# Fitting a minibinder to a Streptomyces STAS domain

The target is a STAS domain-containing protein from an unclassified Streptomyces: MLHVTARTGDHVTARLSEDVDLCSTPGLRAVGDRIIDEGCRHHTLDAHDTHRMDDTGITLLITWYSRLEQHGGTLRVIEVQAPSALCSCGSAWTQS

The starting design is a 70-residue minibinder: SRSEFFFYILATLAVVLSAANEGGSGSDFVLRALERLIEFVKENPERVSDDLIDALEDLYDRFERRFRSN

A model of the two together, with the target as the first chain:
């Protein structure tokens, strides 16, 4: 479930569920789409708790970005739980 | 592993989206990173849906238009 942790003006911070996949995306989409519909244009999604991801989950995130960008908004995903890739400042993952 | 595959994609997108949000000085990085991600995903077509590939290509086109117009 997408849990809103902070909301200030046009900015929202929300925590992604432990699973962001085919089974969980309908619930995530319902909350996220509602927040976008309410006009909040700047979303920060915290992936600290997320342990499972699939192509449906990735596609949802891209879809949210596209909606937000279309209205001049932004999407950030933070705290992705990759073992050492985040500490490598962005380019290390392309080596494999 | 399957988990590592999608977390690699997620981690790359997180960086790409952050760089794109900060303005145009990183535009070559954003486009190249996303291009390489799309190539990587297409090399593993059995692990992803066409919807994901389409979404990534649409994202690339959005960034390219945005950066070109600036």

The binder lays its first and third helices against a largely hydrophobic surface that includes target M53, I58, I62, Y65, V77 and V80, bordered by acidic D55 and E69. All structures are modelled, and every effect described is a computed estimate rather than a measurement.

Each mutant is made from the incumbent, the best design so far, and compared with it. Residues belong to the binder unless marked as the target's.

## Mutant 1

What do E4G, L10Y, S49K and R62L do to the starting design?

They give a better predicted binder, which becomes the incumbent. In helix 1, Y10 keeps leucine's contacts with target M53, I58 and V80 and extends to L61 and V77, perhaps filling the hydrophobic pocket more completely. Loop residue K49 adds a hydrogen bond to target T56. In helix 3, L62 trades arginine's polar bonds with target S66 and E69 for packing, while G4 makes no lasting contact. No single substitution can claim the gain.

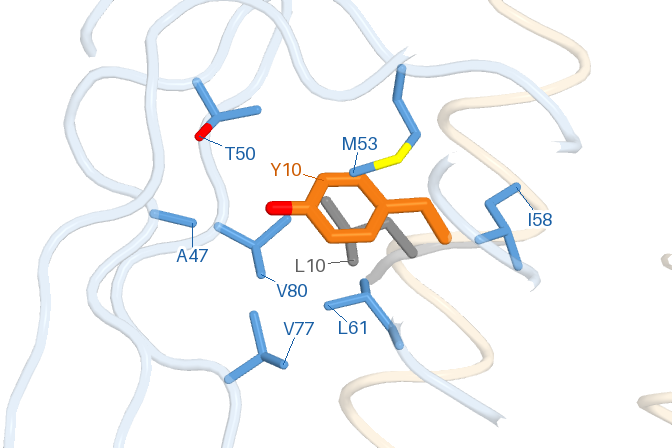
L10Y among target M53, I58, L61, V77 and V80, with the old side chain gray, the new one orange and target residues blue. Here and below, any dashes link polar atoms that lie close in one sampled model; the text follows the consensus of the predictions, so the two can differ.

## Mutant 2

How does a mutant carrying S1K, Y10H, D51N and R66Q fare?

It ranks far worse and is dropped. The smaller, more polar H10 loses target I58 and L61, and neutral Q66 has only a hydrogen bond to target E69 where arginine had a salt bridge. Either could matter. Positions 1 and 51 have little contact before or after, though that does not rule them out.

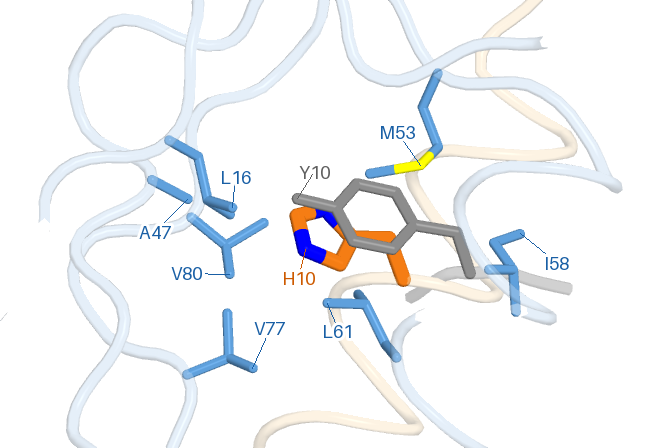
Y10H near target M53, I58, L61, V77 and V80.

## Mutant 3

Are F6L, L62H and R66K expected to help or hurt?

Together they are expected to hurt, so the incumbent stays. In helix 1, leucine retains F6's contacts with target D54 and D55 but loses hydrophobic M53 and I58, a plausible cost. H62 leaves target S66 and hydrogen-bonds to E69, while K66 preserves the salt bridge.

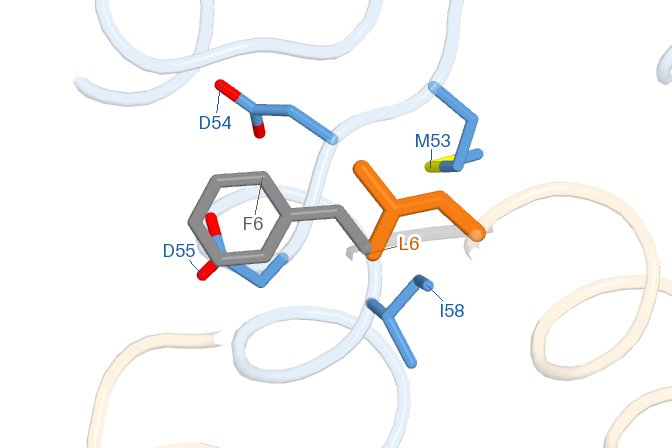
F6L beside target M53, D54, D55 and I58.

## Mutant 4

What follows from R2N, A11Y, N21Y and L52F?

The ranking is about the same, and none is adopted. Y11 rests against target V80. Y21 reaches target R76 but gives up hydrogen bonds to target Y65 and the L75 backbone. F52 meets target D55 and I58 just as leucine did, and position 2 stays out of contact. Gains and losses may cancel.

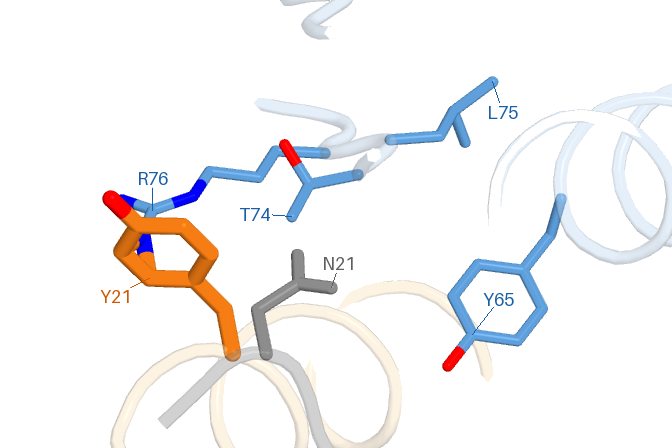
N21Y with target Y65, T74, L75 and R76.

## Mutant 5

Where do D51L, L62F, F63M and R66K, all in helix 3, leave the design?

It comes out far behind in the prediction and is discarded. The binder cannot be placed reliably on the target, so there are no new contacts to explain the result. Before substitution, these positions lay by target T59, Y65, S66 and E69.

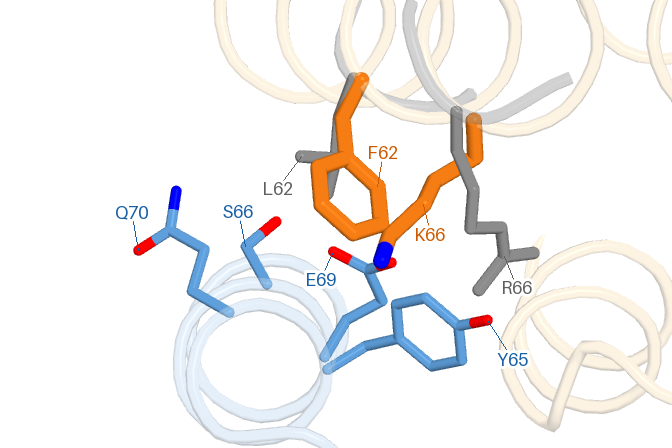
L62F and R66K laid onto the earlier design's pose, near target Y65, S66, E69 and Q70.

## Mutant 6

How does helix 1 take F7Q, A11Y, A20V and N21Q?

The prediction hardly moves, and the incumbent remains. Q7 leaves target H51, R52 and M53 to hydrogen-bond with the target's Q81 backbone, while Y11 spreads along the target loop from V80 to P83. V20 only grazes target Y65, and Q21 keeps the bond to the target's L75 backbone. Position 7 apparently need not be aromatic, at least alongside Y11.

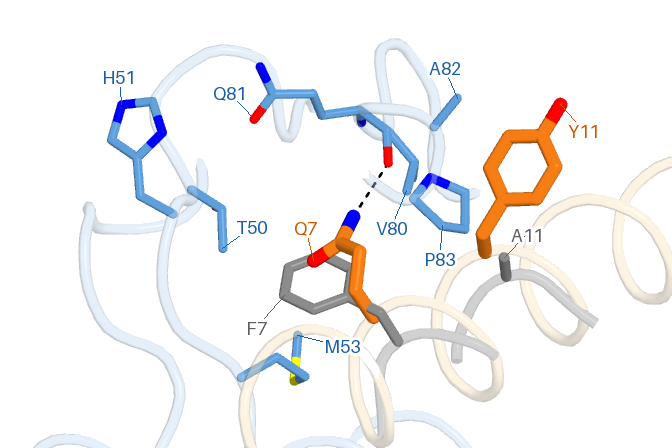
F7Q and A11Y near target H51, M53, V80, Q81 and P83.

## Mutant 7

What is the effect of S1D, R2Q, F6K and V48N?

The mutant is a far poorer predicted binder and is set aside. K6 forms a salt bridge with target D55 but loses M53 and I58, and K49's hydrogen bond to target T56 disappears. An exposed charge pair may be poor compensation for hydrophobic packing, although the other substitutions, which make little or no contact, could contribute.

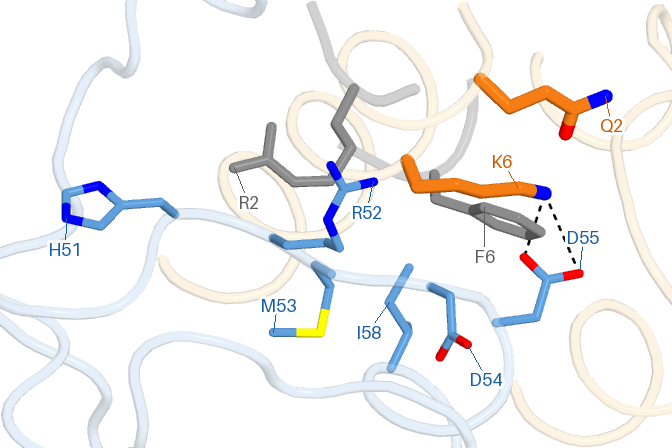
F6K and R2Q with target H51, R52, M53, D54, D55 and I58.

## Mutant 8

What does A14V do on its own?

It ranks better and becomes the incumbent. Alanine in helix 1 only brushes target V77 and V80, whereas valine sits against both, probably closing a small hydrophobic gap. Its neighbours adjust: Y10 loses target V77, and F7 shifts from target H51 and R52 toward V80 and Q81.

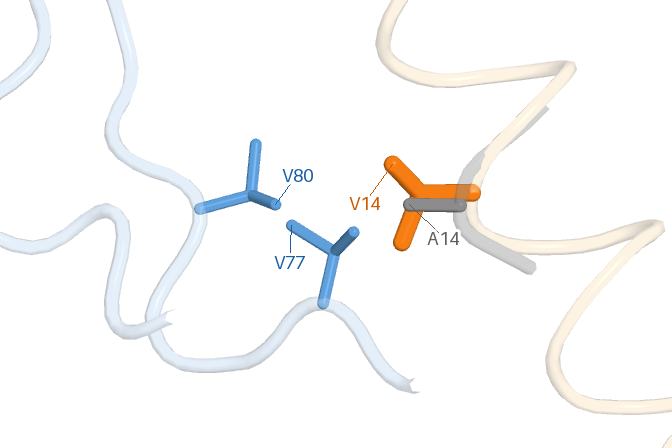
A14V facing target V77 and V80.

## Mutant 9

How does the single substitution F63V compare?

It ranks about level and is not carried forward. Valine is too short to maintain phenylalanine's contact with target Y65, which suggests that this ring near the end of helix 3 contributes little.

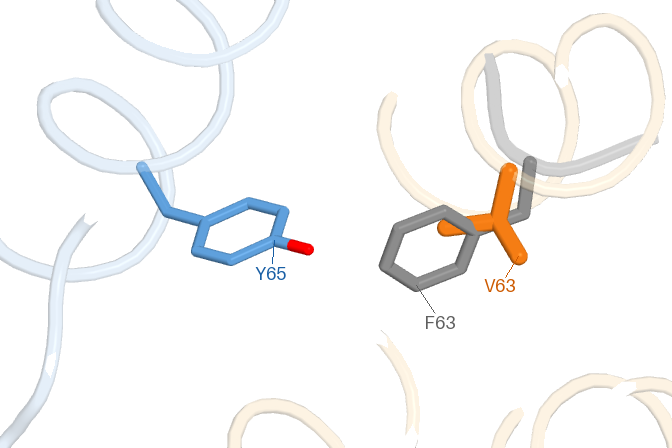
F63V beside target Y65.

## Mutant 10

What happens with S3Q, F63L and R66K?

This mutant comes out ahead in the prediction and takes over as incumbent. Where serine had no stable contact, the longer Q3 hydrogen-bonds to the target's M53 backbone and touches target S96. L63 only skims target Y65, and K66 maintains the salt bridge to target E69. Q3 is a plausible source of the gain, but it is not tested alone.

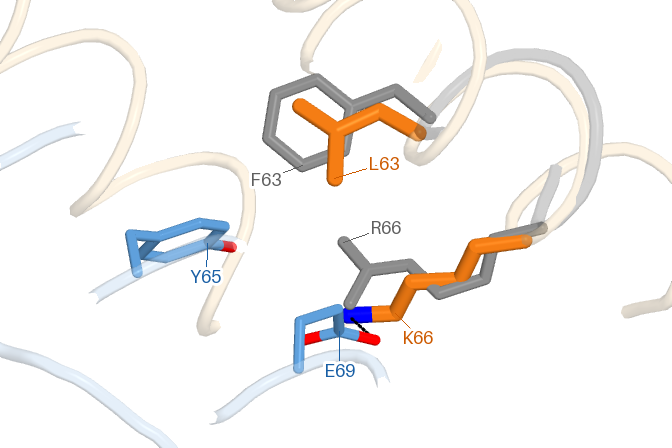
R66K and F63L with target Y65 and E69.

## Mutant 11

How do F6H, D51N and L59F rank?

They rank far worse, leaving the incumbent in place. H6 hydrogen-bonds to target D55 but, like leucine and lysine before it, misses M53 and I58. K49 also loses its salt bridge to target D55 and its hydrogen bond to T56. F59 keeps leucine's partners, target I62 and Y65. N51 scarcely reaches target T59, yet every mutant replacing D51 falls far behind, so it remains a suspect.

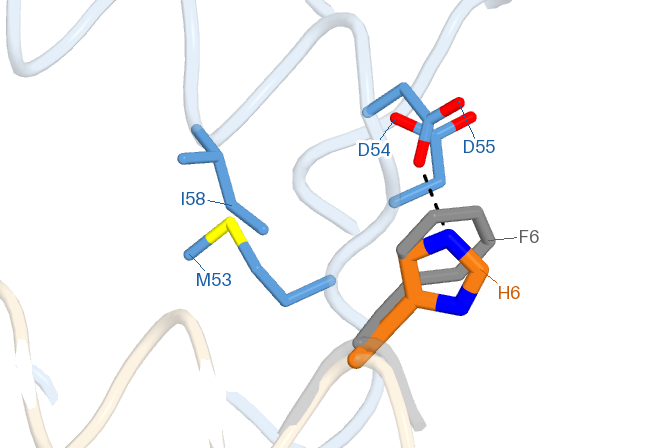
F6H next to target M53, D54, D55 and I58.

## Mutant 12

What does the prediction make of A55R?

It shows no real change, so alanine stays. Both side chains touch target I62 from helix 3. Arginine finds no salt bridge, suggesting room for a long side chain but little use for its charge.

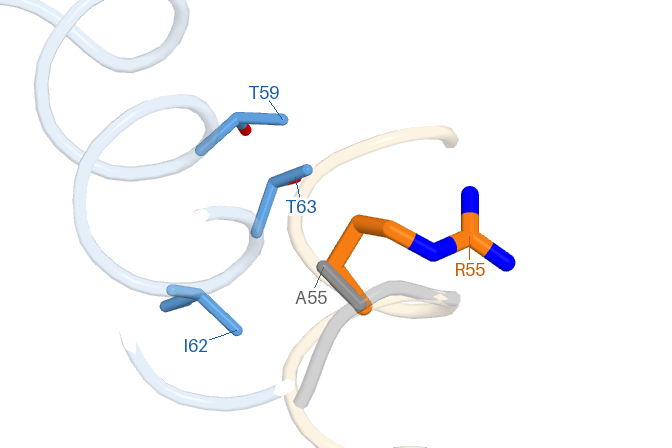
A55R near target T59, I62 and T63.

## Mutant 13

What comes of combining Q3H, L17E and L63S?

The result is a much poorer predicted binder, and it is not kept. H3 loses glutamine's contacts with target M53 and S96. E17 still lies against target Y65 but puts a charge where leucine offered a hydrophobic surface, which is probably unfavorable. S63 loses an already faint contact, and N21's bond to the target's L75 backbone also goes.

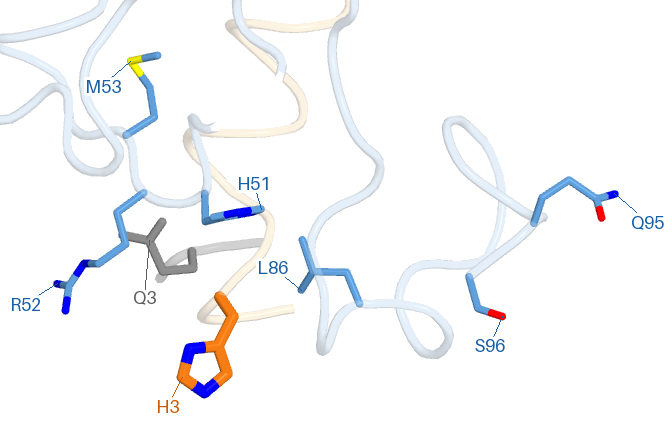
Q3H with target H51, R52, M53 and S96.

## Mutant 14

What does S1Y do at the binder's N-terminus?

It is expected to hurt badly, so serine is retained. In this incumbent, S1 hydrogen-bonds to the target's T94 backbone, while tyrosine finds no lasting partner. That loss may matter, but it may not be the whole explanation: the mutants with S1K and S1D also fell far behind, when S1 had no such bond.

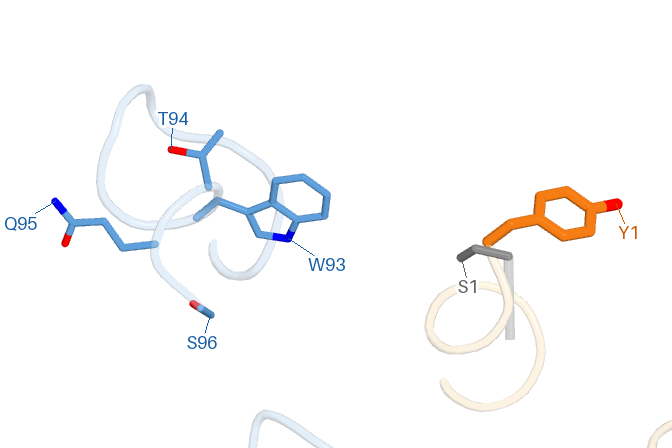
S1Y near target W93, T94, Q95 and S96.

## Mutant 15

How does the design respond to F6L, F7M and Y8G?

It ranks worse, and the incumbent stands. L6 again loses target M53 and I58. M7 moves from target Q81 and P83 to H51, R52, M53 and A82. G8 gives up tyrosine's contact with target W93, and glycine may also loosen helix 1. The individual costs cannot be separated.

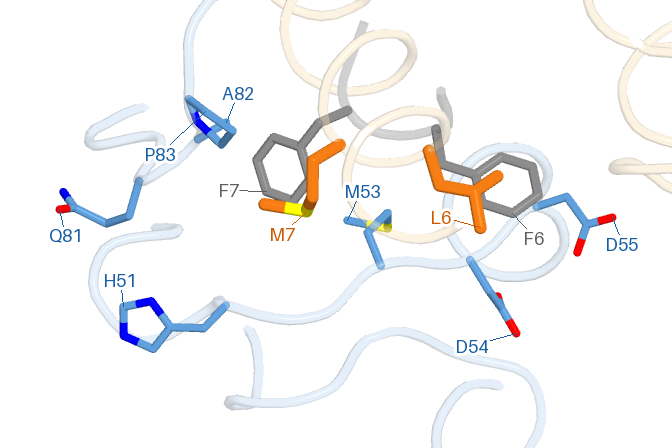
F7M and F6L with target H51, M53, D54, D55, Q81, A82 and P83.

## Mutant 16

Which way do G4N, R47A and K66P move the prediction?

The mutant comes out behind and is passed over. Positions 4 and 47 remain marginal to the interface. P66 loses the salt bridge to target E69, and proline may disturb the end of helix 3, making it a likely contributor.

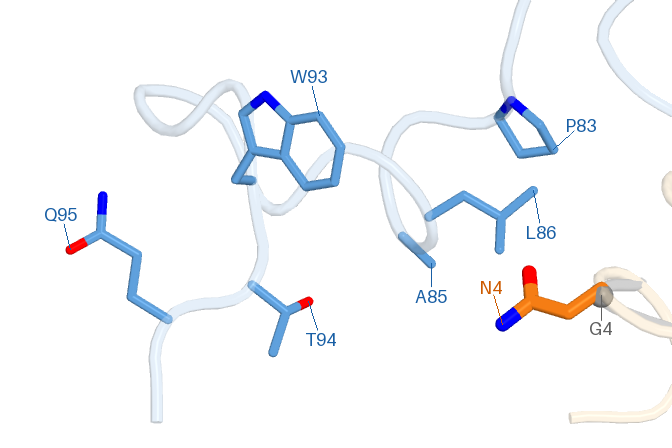
G4N near target P83, W93 and T94.

## Mutant 17

What do Q3N, F7M and L62K add up to?

Predicted binding is about unchanged, and none is adopted. N3 preserves the hydrogen bond to the target's M53 backbone and adds one to that of H51, so either amide seems suitable. K62 retains target S66 but loses E69 and Q70. M7 settles as in mutant 15, which points toward F6L or Y8G as the trouble there.

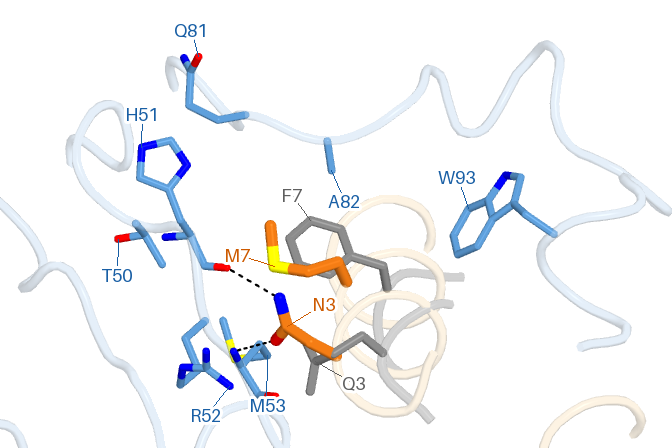
F7M and Q3N with target H51, R52, M53, Q81 and A82.

## Mutant 18

How does N21D fare alone?

It ranks about the same, so asparagine stays. Aspartate keeps the hydrogen bond to target Y65, loses the one to the target's L75 backbone and brings negative charge near target E69. The small effect, as with the tyrosine and glutamine mutants, suggests a forgiving position.

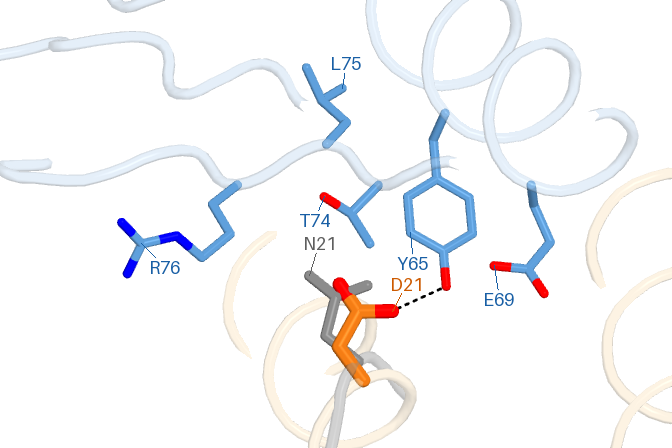
N21D among target Y65, E69, T74, L75 and R76.

## What the predictions favor

Mutant 10 is the best design overall. It carries S3Q, E4G, L10Y, A14V, S49K, R62L, F63L and R66K, ranks far better than the start and has a confidently predicted interface.

Its sequence is: SRQGFFFYIYATLVVVLSAANEGGSGSDFVLRALERLIEFVKENPERVKDDLIDALEDLYDLLERKFRSN

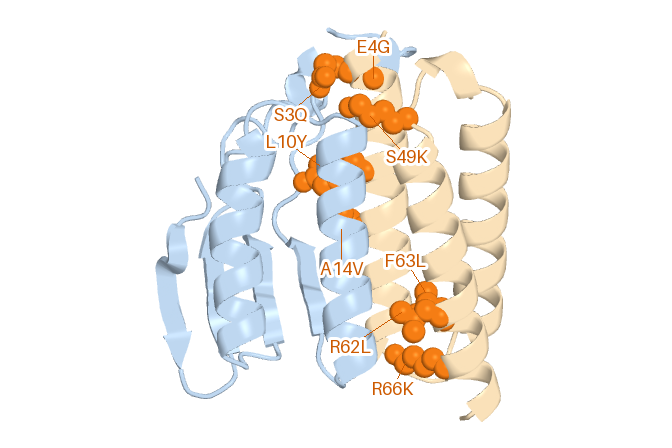
The final complex, with the target pale blue, the binder pale orange and side chains that differ from the start as orange spheres.

The predictions favor a well-filled hydrophobic center. Helix 1 supplies phenylalanine at 6 against target M53 and I58, tyrosine at 10 reaching target L61, and valine at 14 against target V77 and V80. Of these, only the valine is tested alone. I9, L13 and L17, with L52, L56 and L59 from helix 3, cover target I58, I62 and Y65, while Y8 meets target W93.

At the rim, they favor serine at 1 by target T94, an amide at 3 for the target's M53 backbone, and positive side chains at 49 and 66 facing target D55 and E69. Positions 7, 21, 55 and 63 appear more tolerant.

They disfavor replacing S1. With less certainty, because the substitutions come in groups, they also argue against giving up F6, histidine at 3 or 10, glycine at 8, glutamate at 17, replacing D51 and losing the positive charge at 66.